# Mutating a nanobody against an archease domain-containing protein

The target is an archease domain-containing protein from Chloroflexota.

Target sequence: MNGYKEVEHTADIALQVWAEDFYTLLRKAAEGLYALMGVKLATASTLQRLFTLPQGSKETILVDFLTELLFLVEEDGLFLSGFCFDASQDAISVRSTGEKILTLSREIKAVTFHNLHVETTDQGFSTTITFDV

Starting nanobody: QVQLQESGGGLVQAGGSLRLSCAASGNTFSIYYMGWYRQAPGKEREFVASINRKGRTIYADSVKGRFTISRDNAKNTVYLQMNSLKPEDTAVYYCAVKVSTGGDISFSYPYWGQGTQVTVSS

The two are predicted to dock like this:
Amino acid sequence: MNGYKEVEHTADIALQVWAEDFYTLLRKAAEGLYALMGVKLATASTLQRLFTLPQGSKETILVDFLTELLFLVEEDGLFLSGFCFDASQDAISVRSTGEKILTLSREIKAVTFHNLHVETTDQGFSTTITFDV
Amino acid sequence: QVQLQESGGGLVQAGGSLRLSCAASGNTFSIYYMGWYRQAPGKEREFVASINRKGRTIYADSVKGRFTISRDNAKNTVYLQMNSLKPEDTAVYYCAVKVSTGGDISFSYPYWGQGTQVTVSS
């Protein structure tokens, strides 16, 4: 019903993601991204992280969401989970739990739009996301 | 408090080029993302390109190979070089920057420019 898996790609890494609804697709994409990076968490306290995404196509929202996660890894060393989404006409507000990252096993430099299409399926949504490493 | 000043829009014939600029001022040391979005009449705002602090770029498929984003960190300015322009590129182009704040609740939010019109005639 909801999941992700790494798929073989030429020089880059790809992640297949599927879910019952779009916000669950975002959650599974986040989980998959962190799995690709090999995140190990510190035994530190948690914090709340709030951010917004502009409204747009599902592809744009997905890329903006994952780009935010990559930037937070790079800038703050934060892993996010527990996502709550609250949509308005102009934006999607995101509340999440942040935890400090101890180590990563793989660097991911960017999420890309390469052949990105969020498809409606019988079971919800499916997509394949390509990352630069 | 970040203020954005966009420039470089205008009218151009198809196949032509424009260069957009967006200068950020104020408390700019917390900026970790600079990017461009566009909105045509009657359409949703769409992502065009972004660049992070390390210079890594992302492009929408519709502009890849034609548009180039770059930044000058000393000037806190992001540029969008638009080549081989098409009528479909006609839109208001918005600069966006994201800043991050610390404290008991970590908070990240975007600042938007006023927009600059790009019109590509056939």
């Amino acid at each position: 019903m909801n999941g992700y898996k790494e798929v073989e790609h030429t020089a880059d890494i790809a992640l297949q993601v599927w879910a019952e609804d779009f916000y669950t697709l975002l959650r599974k994409a986040a989980e998959g991204l962190y799995a690709l990076m090999g995140v190990k968490l510190a035994t530190a306290s948690t914090l709340q992280r709030l951010f917004t995404l502009p409204q747009g196509s599902k592809e744009t929202i997905l890329v903006d969401f994952l780009t935010e996660l990559l930037f937070l890894v790079e800038e703050d060393g934060l892993f996010l989970s527990g996502f709550c989404f609250d949509a308005s006409q102009d934006a999607i507000s995101v509340r999440s739990t942040g935890e400090k990252i101890l180590t990563l096993s793989r660097e991911i430099k960017a999420v890309t739009f390469h052949n990105l299409h969020v498809e409606t399926t019988d079971q919800g949504f499916s997509t394949t996301i390509t990352f630069d490493v | 408090q970040v203020q954005l000043q966009e420039s470089g829009g205008g009218l151009v014939q198809a196949g032509g080029s424009l260069r957009l600029s967006c200068a950020a001022s104020g408390n700019t040391f917390s900026i970790y993302y600079m990017g461009w979005y566009r909105q045509a009449p009657g359409k949703e705002r769409e992502f065009v390109a972004s660049i992070n602090r390390k210079g890594r770029t992302i492009y929408a498929d519709s502009v890849k190979g034609r548009f180039t984003i770059s930044r000058d960190n000393a000037k806190n300015t992001v540029y969008l070089q638009m080549n081989s322009l098409k009528p479909e590129d006609t839109a208001v182009y918005y600069c966006a920057v994201k800043v991050s704040t610390g404290g008991d609740i970590s908070f990240s939010y975007p600042y938007w420019g006023q927009g600059t019109q790009v019109t590509v005639s056939s």

Nothing here is measured in a lab: every structure and every outcome is a computed prediction.

## CDR2 and the CDR3 strand

Round 1 makes N52S+I58R in CDR2 (numbering is sequential along each chain). Asn52 touches target Phe71 and hydrogen-bonds to Glu74, while Ile58 rests on target Thr67 and Ala110. The pair scores far below the starting design, which remains the incumbent, the best design so far. No reliable pose emerges, so neither mutation can be singled out.

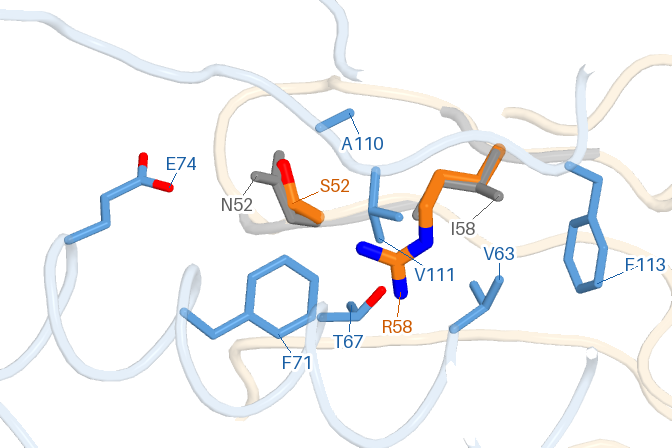
N52S+I58R laid onto the earlier pose near target Thr67, Phe71, Glu74 and Ala110, with old side chains gray, new ones orange and target residues blue. Each close-up shows one of several predicted models, with close polar atoms joined by dashes; the discussion ignores those that don't recur across predictions.

Round 2 tries S108I in CDR3. Ser108 pairs its backbone with target Leu50, touches Phe51 and hydrogen-bonds to Glu68. The mutation is predicted to be harmless, but is not kept. Isoleucine retains the pairing and lies against target Phe51, Glu68 and Leu72, so added packing may offset the lost hydroxyl bond.

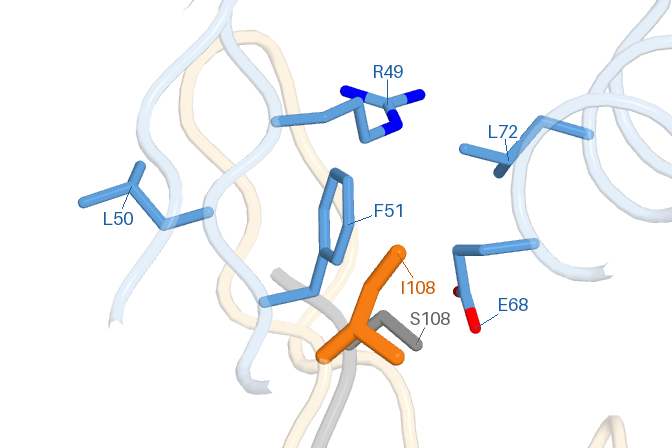
S108I beside target Leu50, Phe51, Glu68 and Leu72.

Round 3 tests S106W+F107L. Ser106 bonds to target Arg49 and the backbone of Gln48 and Leu50, and Phe107 leans on target Leu50. The variant scores about level with the incumbent, which stays. Trp106 reaches target Phe71 and Leu72 with its backbone pairing intact, and Leu107 still meets target Leu50. Packing lost elsewhere may cancel any gain.

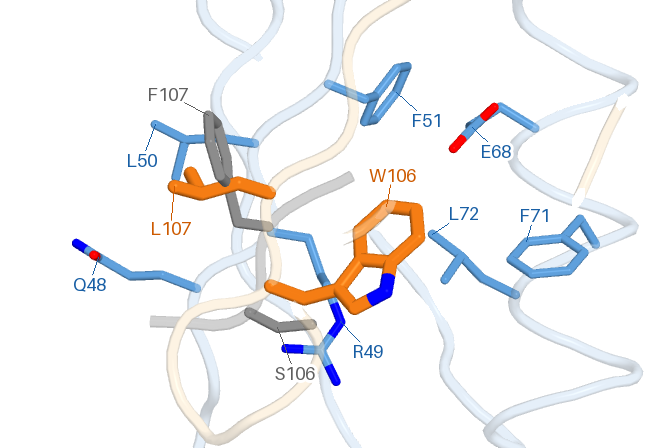
S106W+F107L with target Arg49, Leu50, Phe71 and Leu72.

## The target's acidic helix and its surroundings

Round 4 introduces S100R+P110I in CDR3. Ser100 hydrogen-bonds to target Arg49, and Pro110 only grazes target Thr52. The pair is expected to enhance affinity greatly and becomes the incumbent. Arg100, although near the target's positive Arg49, forms a salt bridge with Asp76 and contacts Phe71. Ile110 settles against target Leu53 and Pro54. Together these gains probably outweigh the contacts that binder Asn52 loses, but their shares cannot be separated.

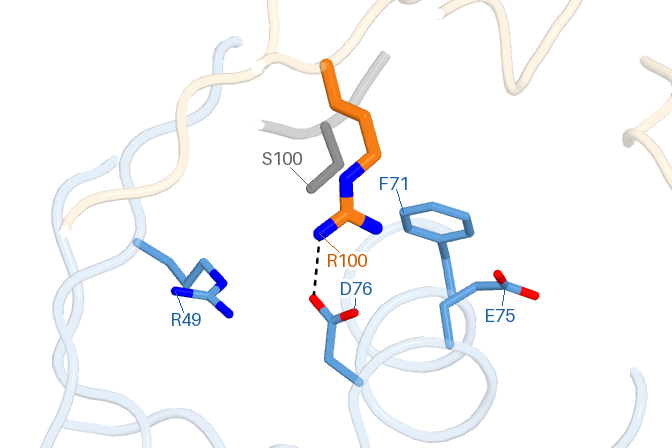
S100R among target Arg49, Phe71, Glu75 and Asp76.

Round 5 combines Y32F+F107L. Tyr32, in CDR1, lies against target Glu68 and Phe71 and hydrogen-bonds to the glutamate, while Phe107 touches target Leu50. The combination is predicted to be very damaging. Both new residues keep that packing, but Phe32 lacks the hydroxyl for the bond. This is the likelier cause, since F107L is tolerated in round 3, albeit in different company.

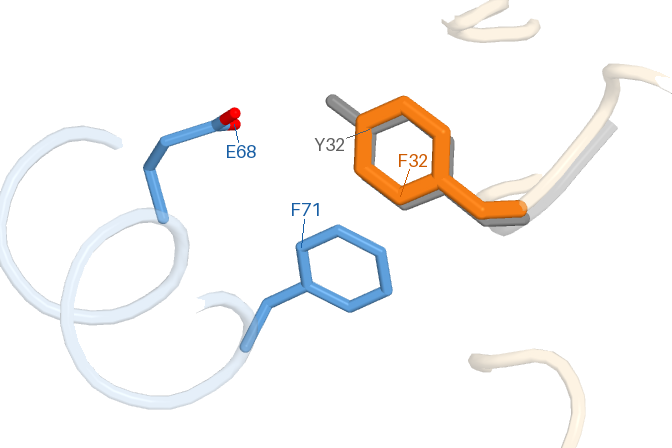
Y32F next to target Glu68 and Phe71.

Round 6 makes Y59R+R100G. Tyr59 in CDR2 just brushes target Phe113, whereas Arg100 engages target Asp76 and Phe71. The result scores far below the incumbent. Arg59 remains peripheral, and Gly100 holds no lasting contact. Losing the salt bridge plausibly matters, though both mutations may contribute.

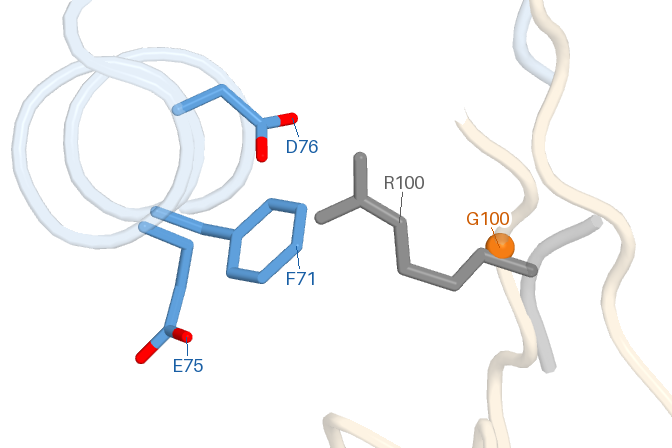
R100G near target Phe71, Glu75 and Asp76.

In round 7, Y32R alone replaces the tyrosine that bonds to target Glu68 and touches Phe71. This is expected to hurt badly. Arg32 forms a salt bridge with that glutamate and still reaches the ring, so the contacts do not readily explain the drop. A long, charged side chain may simply fit this spot poorly.

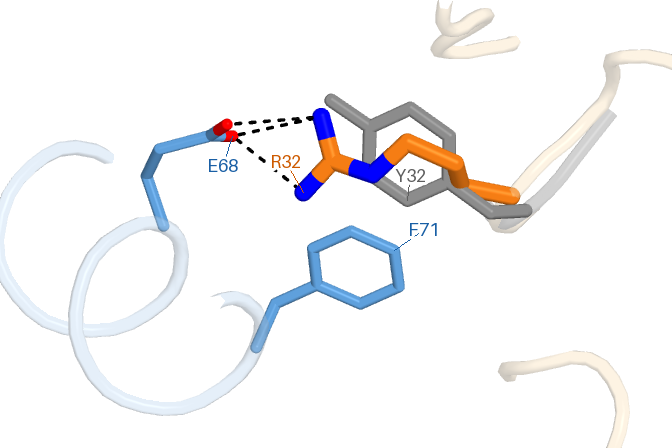
Y32R facing target Glu68 and Phe71.

Round 8 applies Y59F to the tyrosine that skims target Phe113. The mutation is predicted to be tolerated, and the incumbent stands. Phe59 makes the same marginal contact, suggesting that this hydroxyl contributes little.

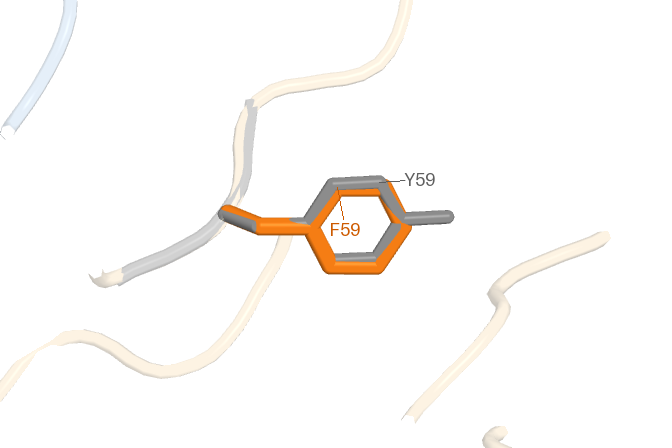
Y59F, with no target residue close enough to draw.

Round 9 introduces two acids, R100E+S108D. Arg100 bridges to target Asp76, and Ser108 lies along target Leu50 and Phe51. Affinity is expected to be sharply reduced. The nanobody can no longer be placed with confidence; repulsion from the target's acidic helix is a reasonable guess at the cause.

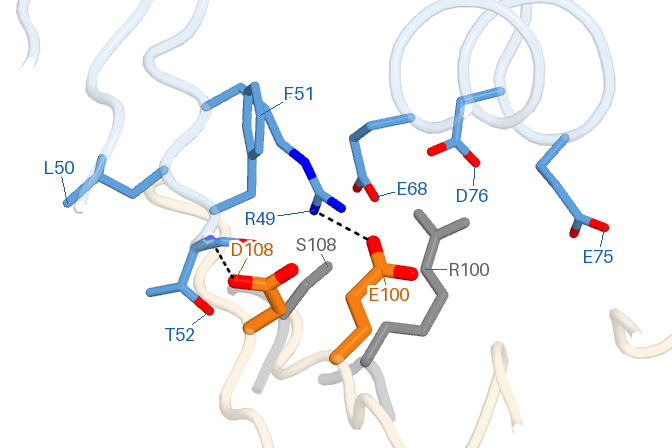
R100E+S108D with target Leu50, Phe51, Glu68 and Asp76.

## The target's strand edge and the flanking contacts

Round 10 tries S106K. In the incumbent, Ser106 touches target Arg49 and pairs with the backbone of Leu50. Lysine is predicted to be advantageous and is carried forward. It keeps both contacts and brings its charge close to the like-charged target Arg49, which does not account for the gain. Longer-range attraction to the target's acidic residues is one possibility.

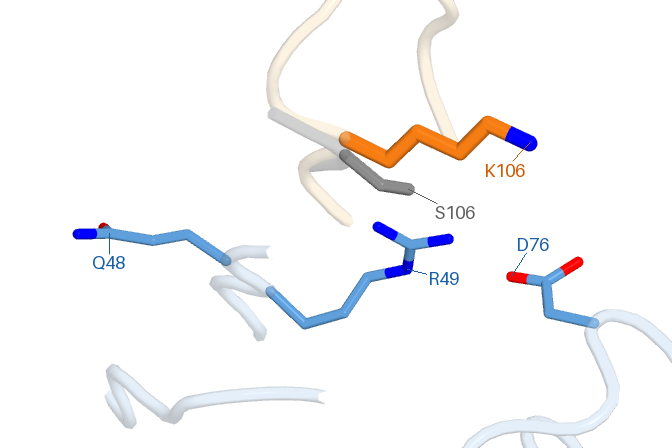
S106K near target Gln48, Arg49 and Asp76.

Round 11 uses Y32W to enlarge the ring that sits on target Glu68 and Phe71. The variant scores far below the incumbent. Trp32 touches both residues but makes no hydrogen bond to the glutamate, suggesting that aromatic packing is not enough here.

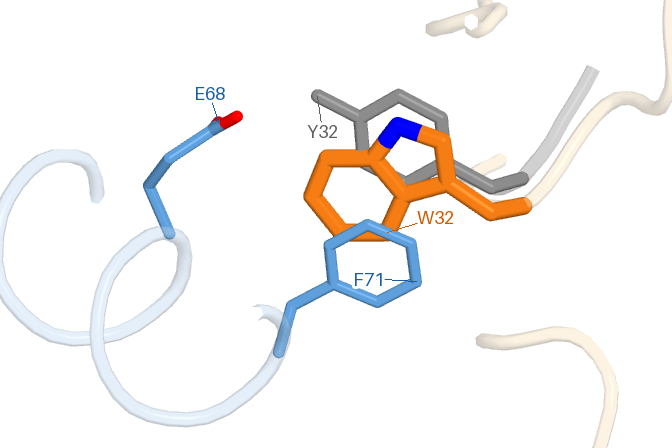
Y32W against target Glu68 and Phe71.

Round 12 makes K106V, replacing the lysine beside target Arg49 and Leu50. This is expected to reduce affinity. Val106 preserves the packing and backbone bond, so the loss may reflect the missing positive charge, in line with round 10.

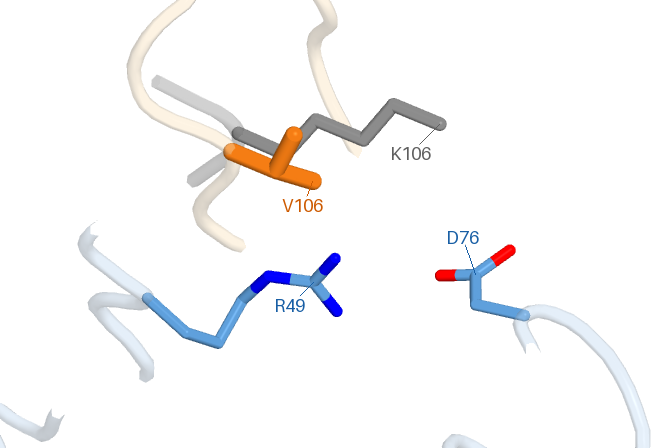
K106V with target Arg49 and Asp76.

Round 13 isolates Y59R, at the position that hardly reaches target Phe113. The mutation is predicted to be harmful. Arg59 is just as peripheral, leaving the result unexplained by contacts. Since phenylalanine is tolerated, the ring may support the nanobody's own structure.

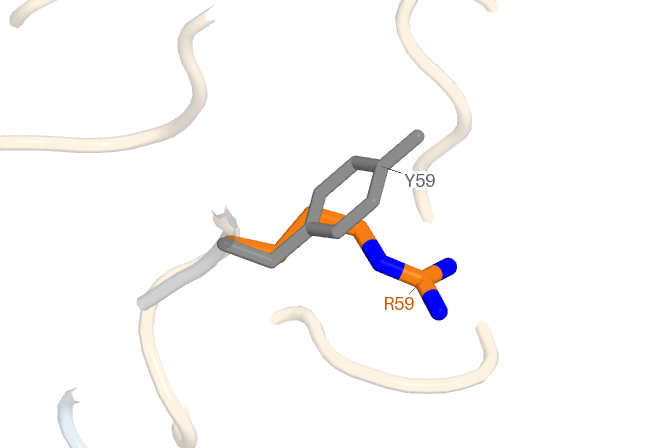
Y59R, with no target residue near enough to show.

Round 14 pairs Y32Q+I110H. Tyr32 bonds to target Glu68 and touches Phe71, and Ile110 covers target Leu53 and Pro54. The pair is expected neither to help nor to hurt, and is not adopted. Gln32 keeps the hydrogen bond and the ring contact, while His110 touches target Pro54 and bonds to Asp64. A neutral donor may therefore stand in for Tyr32, although His110 or new CDR3 contacts could be masking a cost.

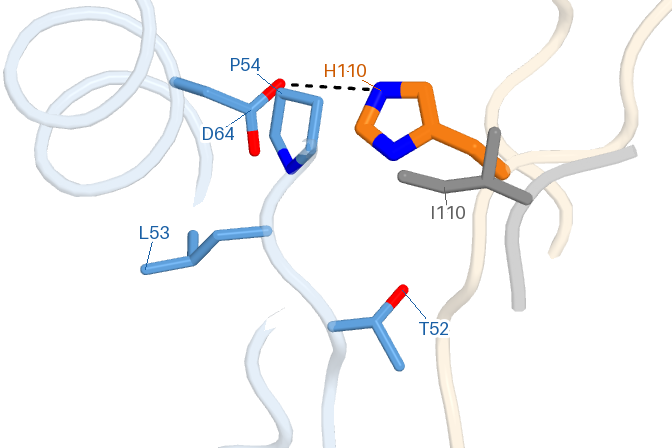
I110H among target Thr52, Leu53, Pro54 and Asp64.

Round 15 tests K106T+S108T. Both old residues pair with the backbone of target Leu50, the lysine also touching target Arg49 and the serine Phe51. The change is predicted to be very harmful. Both threonines keep these contacts, so the size of the drop is unexplained. Removing the lysine probably contributes, as in round 12.

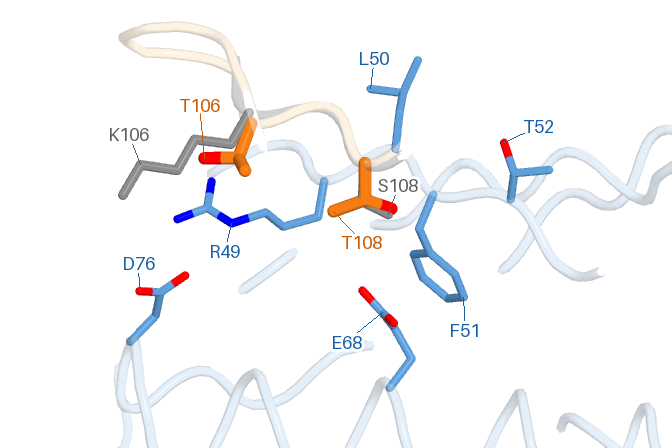
K106T+S108T along target Arg49, Leu50, Phe51 and Thr52.

Round 16 makes I58L+S108N. Ile58 now rests on target Phe113, and Ser108 meets target Leu50 and Phe51. The variant scores above the incumbent and replaces it. Leu58 spans target Thr112 and Phe113. Asn108 stays on target Phe51 and trades the Leu50 pairing for a hydrogen bond to the backbone of Thr52. Broader packing, the new bond or both could be responsible.

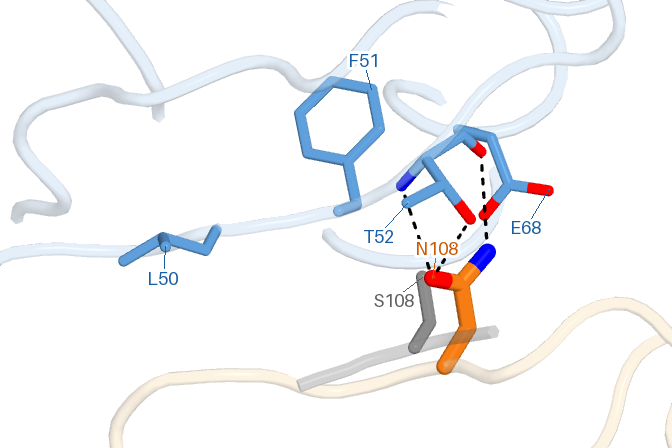
S108N beside target Leu50, Phe51, Thr52 and Glu68.

## CDR1 and the tip of CDR3

Round 17 combines Y32K+D104E. Tyr32 engages target Glu68 and Phe71, and Asp104 makes a backbone hydrogen bond to target Arg49. Together they are expected to hurt severely. Lys32 retains only target Phe71, and Glu104 finds no stable partner. The lost bond to target Glu68 is a likely contributor, though it is not isolated here.

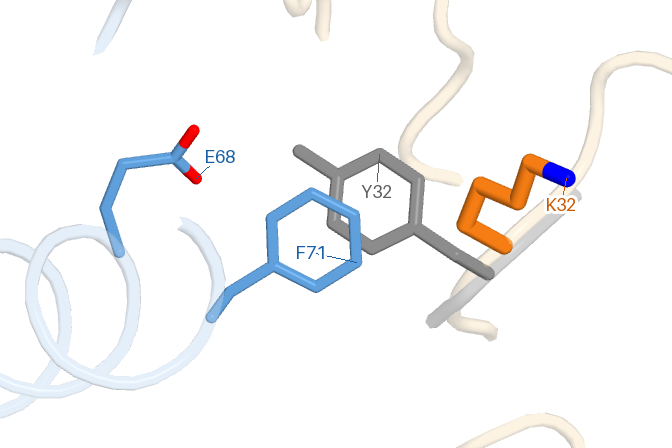
Y32K near target Glu68 and Phe71.

In round 18, Y32G removes the side chain that meets target Glu68 and Phe71. The design scores far below the incumbent and yields no dependable pose. Glycine offers neither the hydroxyl nor the ring, and may also loosen CDR1.

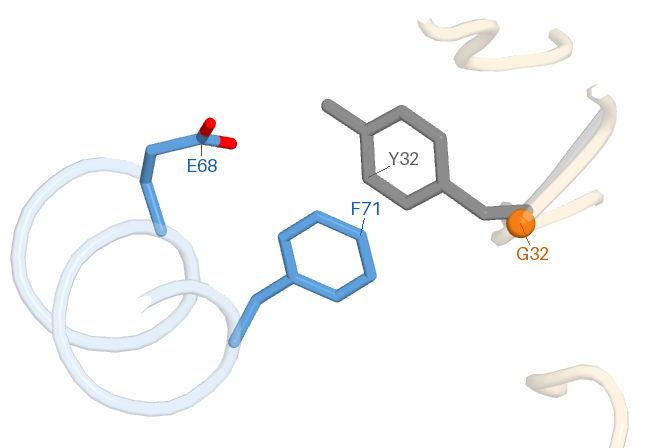
Y32G with target Glu68 and Phe71.

## The whole interface

The best design carries I58L+S100R+S106K+S108N+P110I. It scores far above the start, and its interface is confidently predicted.

Final nanobody: QVQLQESGGGLVQAGGSLRLSCAASGNTFSIYYMGWYRQAPGKEREFVASINRKGRTLYADSVKGRFTISRDNAKNTVYLQMNSLKPEDTAVYYCAVKVRTGGDIKFNYIYWGQGTQVTVSS

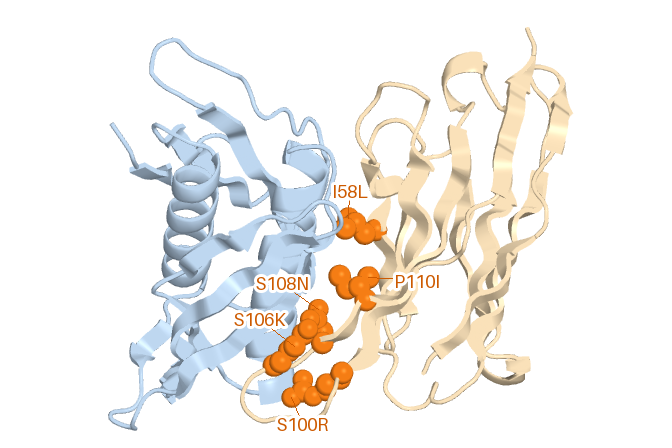
The final complex, with the target pale blue, the binder pale orange and side chains that differ from the start as orange spheres.

Along the target's acidic helix, the predictions favor well-placed positive side chains. Binder Lys54 and Arg56 bridge to target Glu74, Lys98 to target Asp64 and Glu68, and Arg100 to target Asp76. Position 32 instead appears to need a neutral side chain that bonds to target Glu68 while touching Phe71, with tyrosine the best supported choice.

At the target's strand edge, the predictions favor CDR3 backbone pairing with target Leu50, finally supplied by binder Ile105 and Phe107, along with lysine at 106. Asn108, the hydrophobic Ile110 and Leu58, and Arg100 are each favored as part of a double mutation. The nanobody's framework extends the modelled interface, with aromatic Tyr37 and Trp112 on target Pro54 and Phe47 on target Phe113.

The predictions argue against charged residues, glycine or rings that miss the hydrogen bond at 32, arginine at 59, valine at 106, and the pairs N52S+I58R, R100E+S108D and K106T+S108T.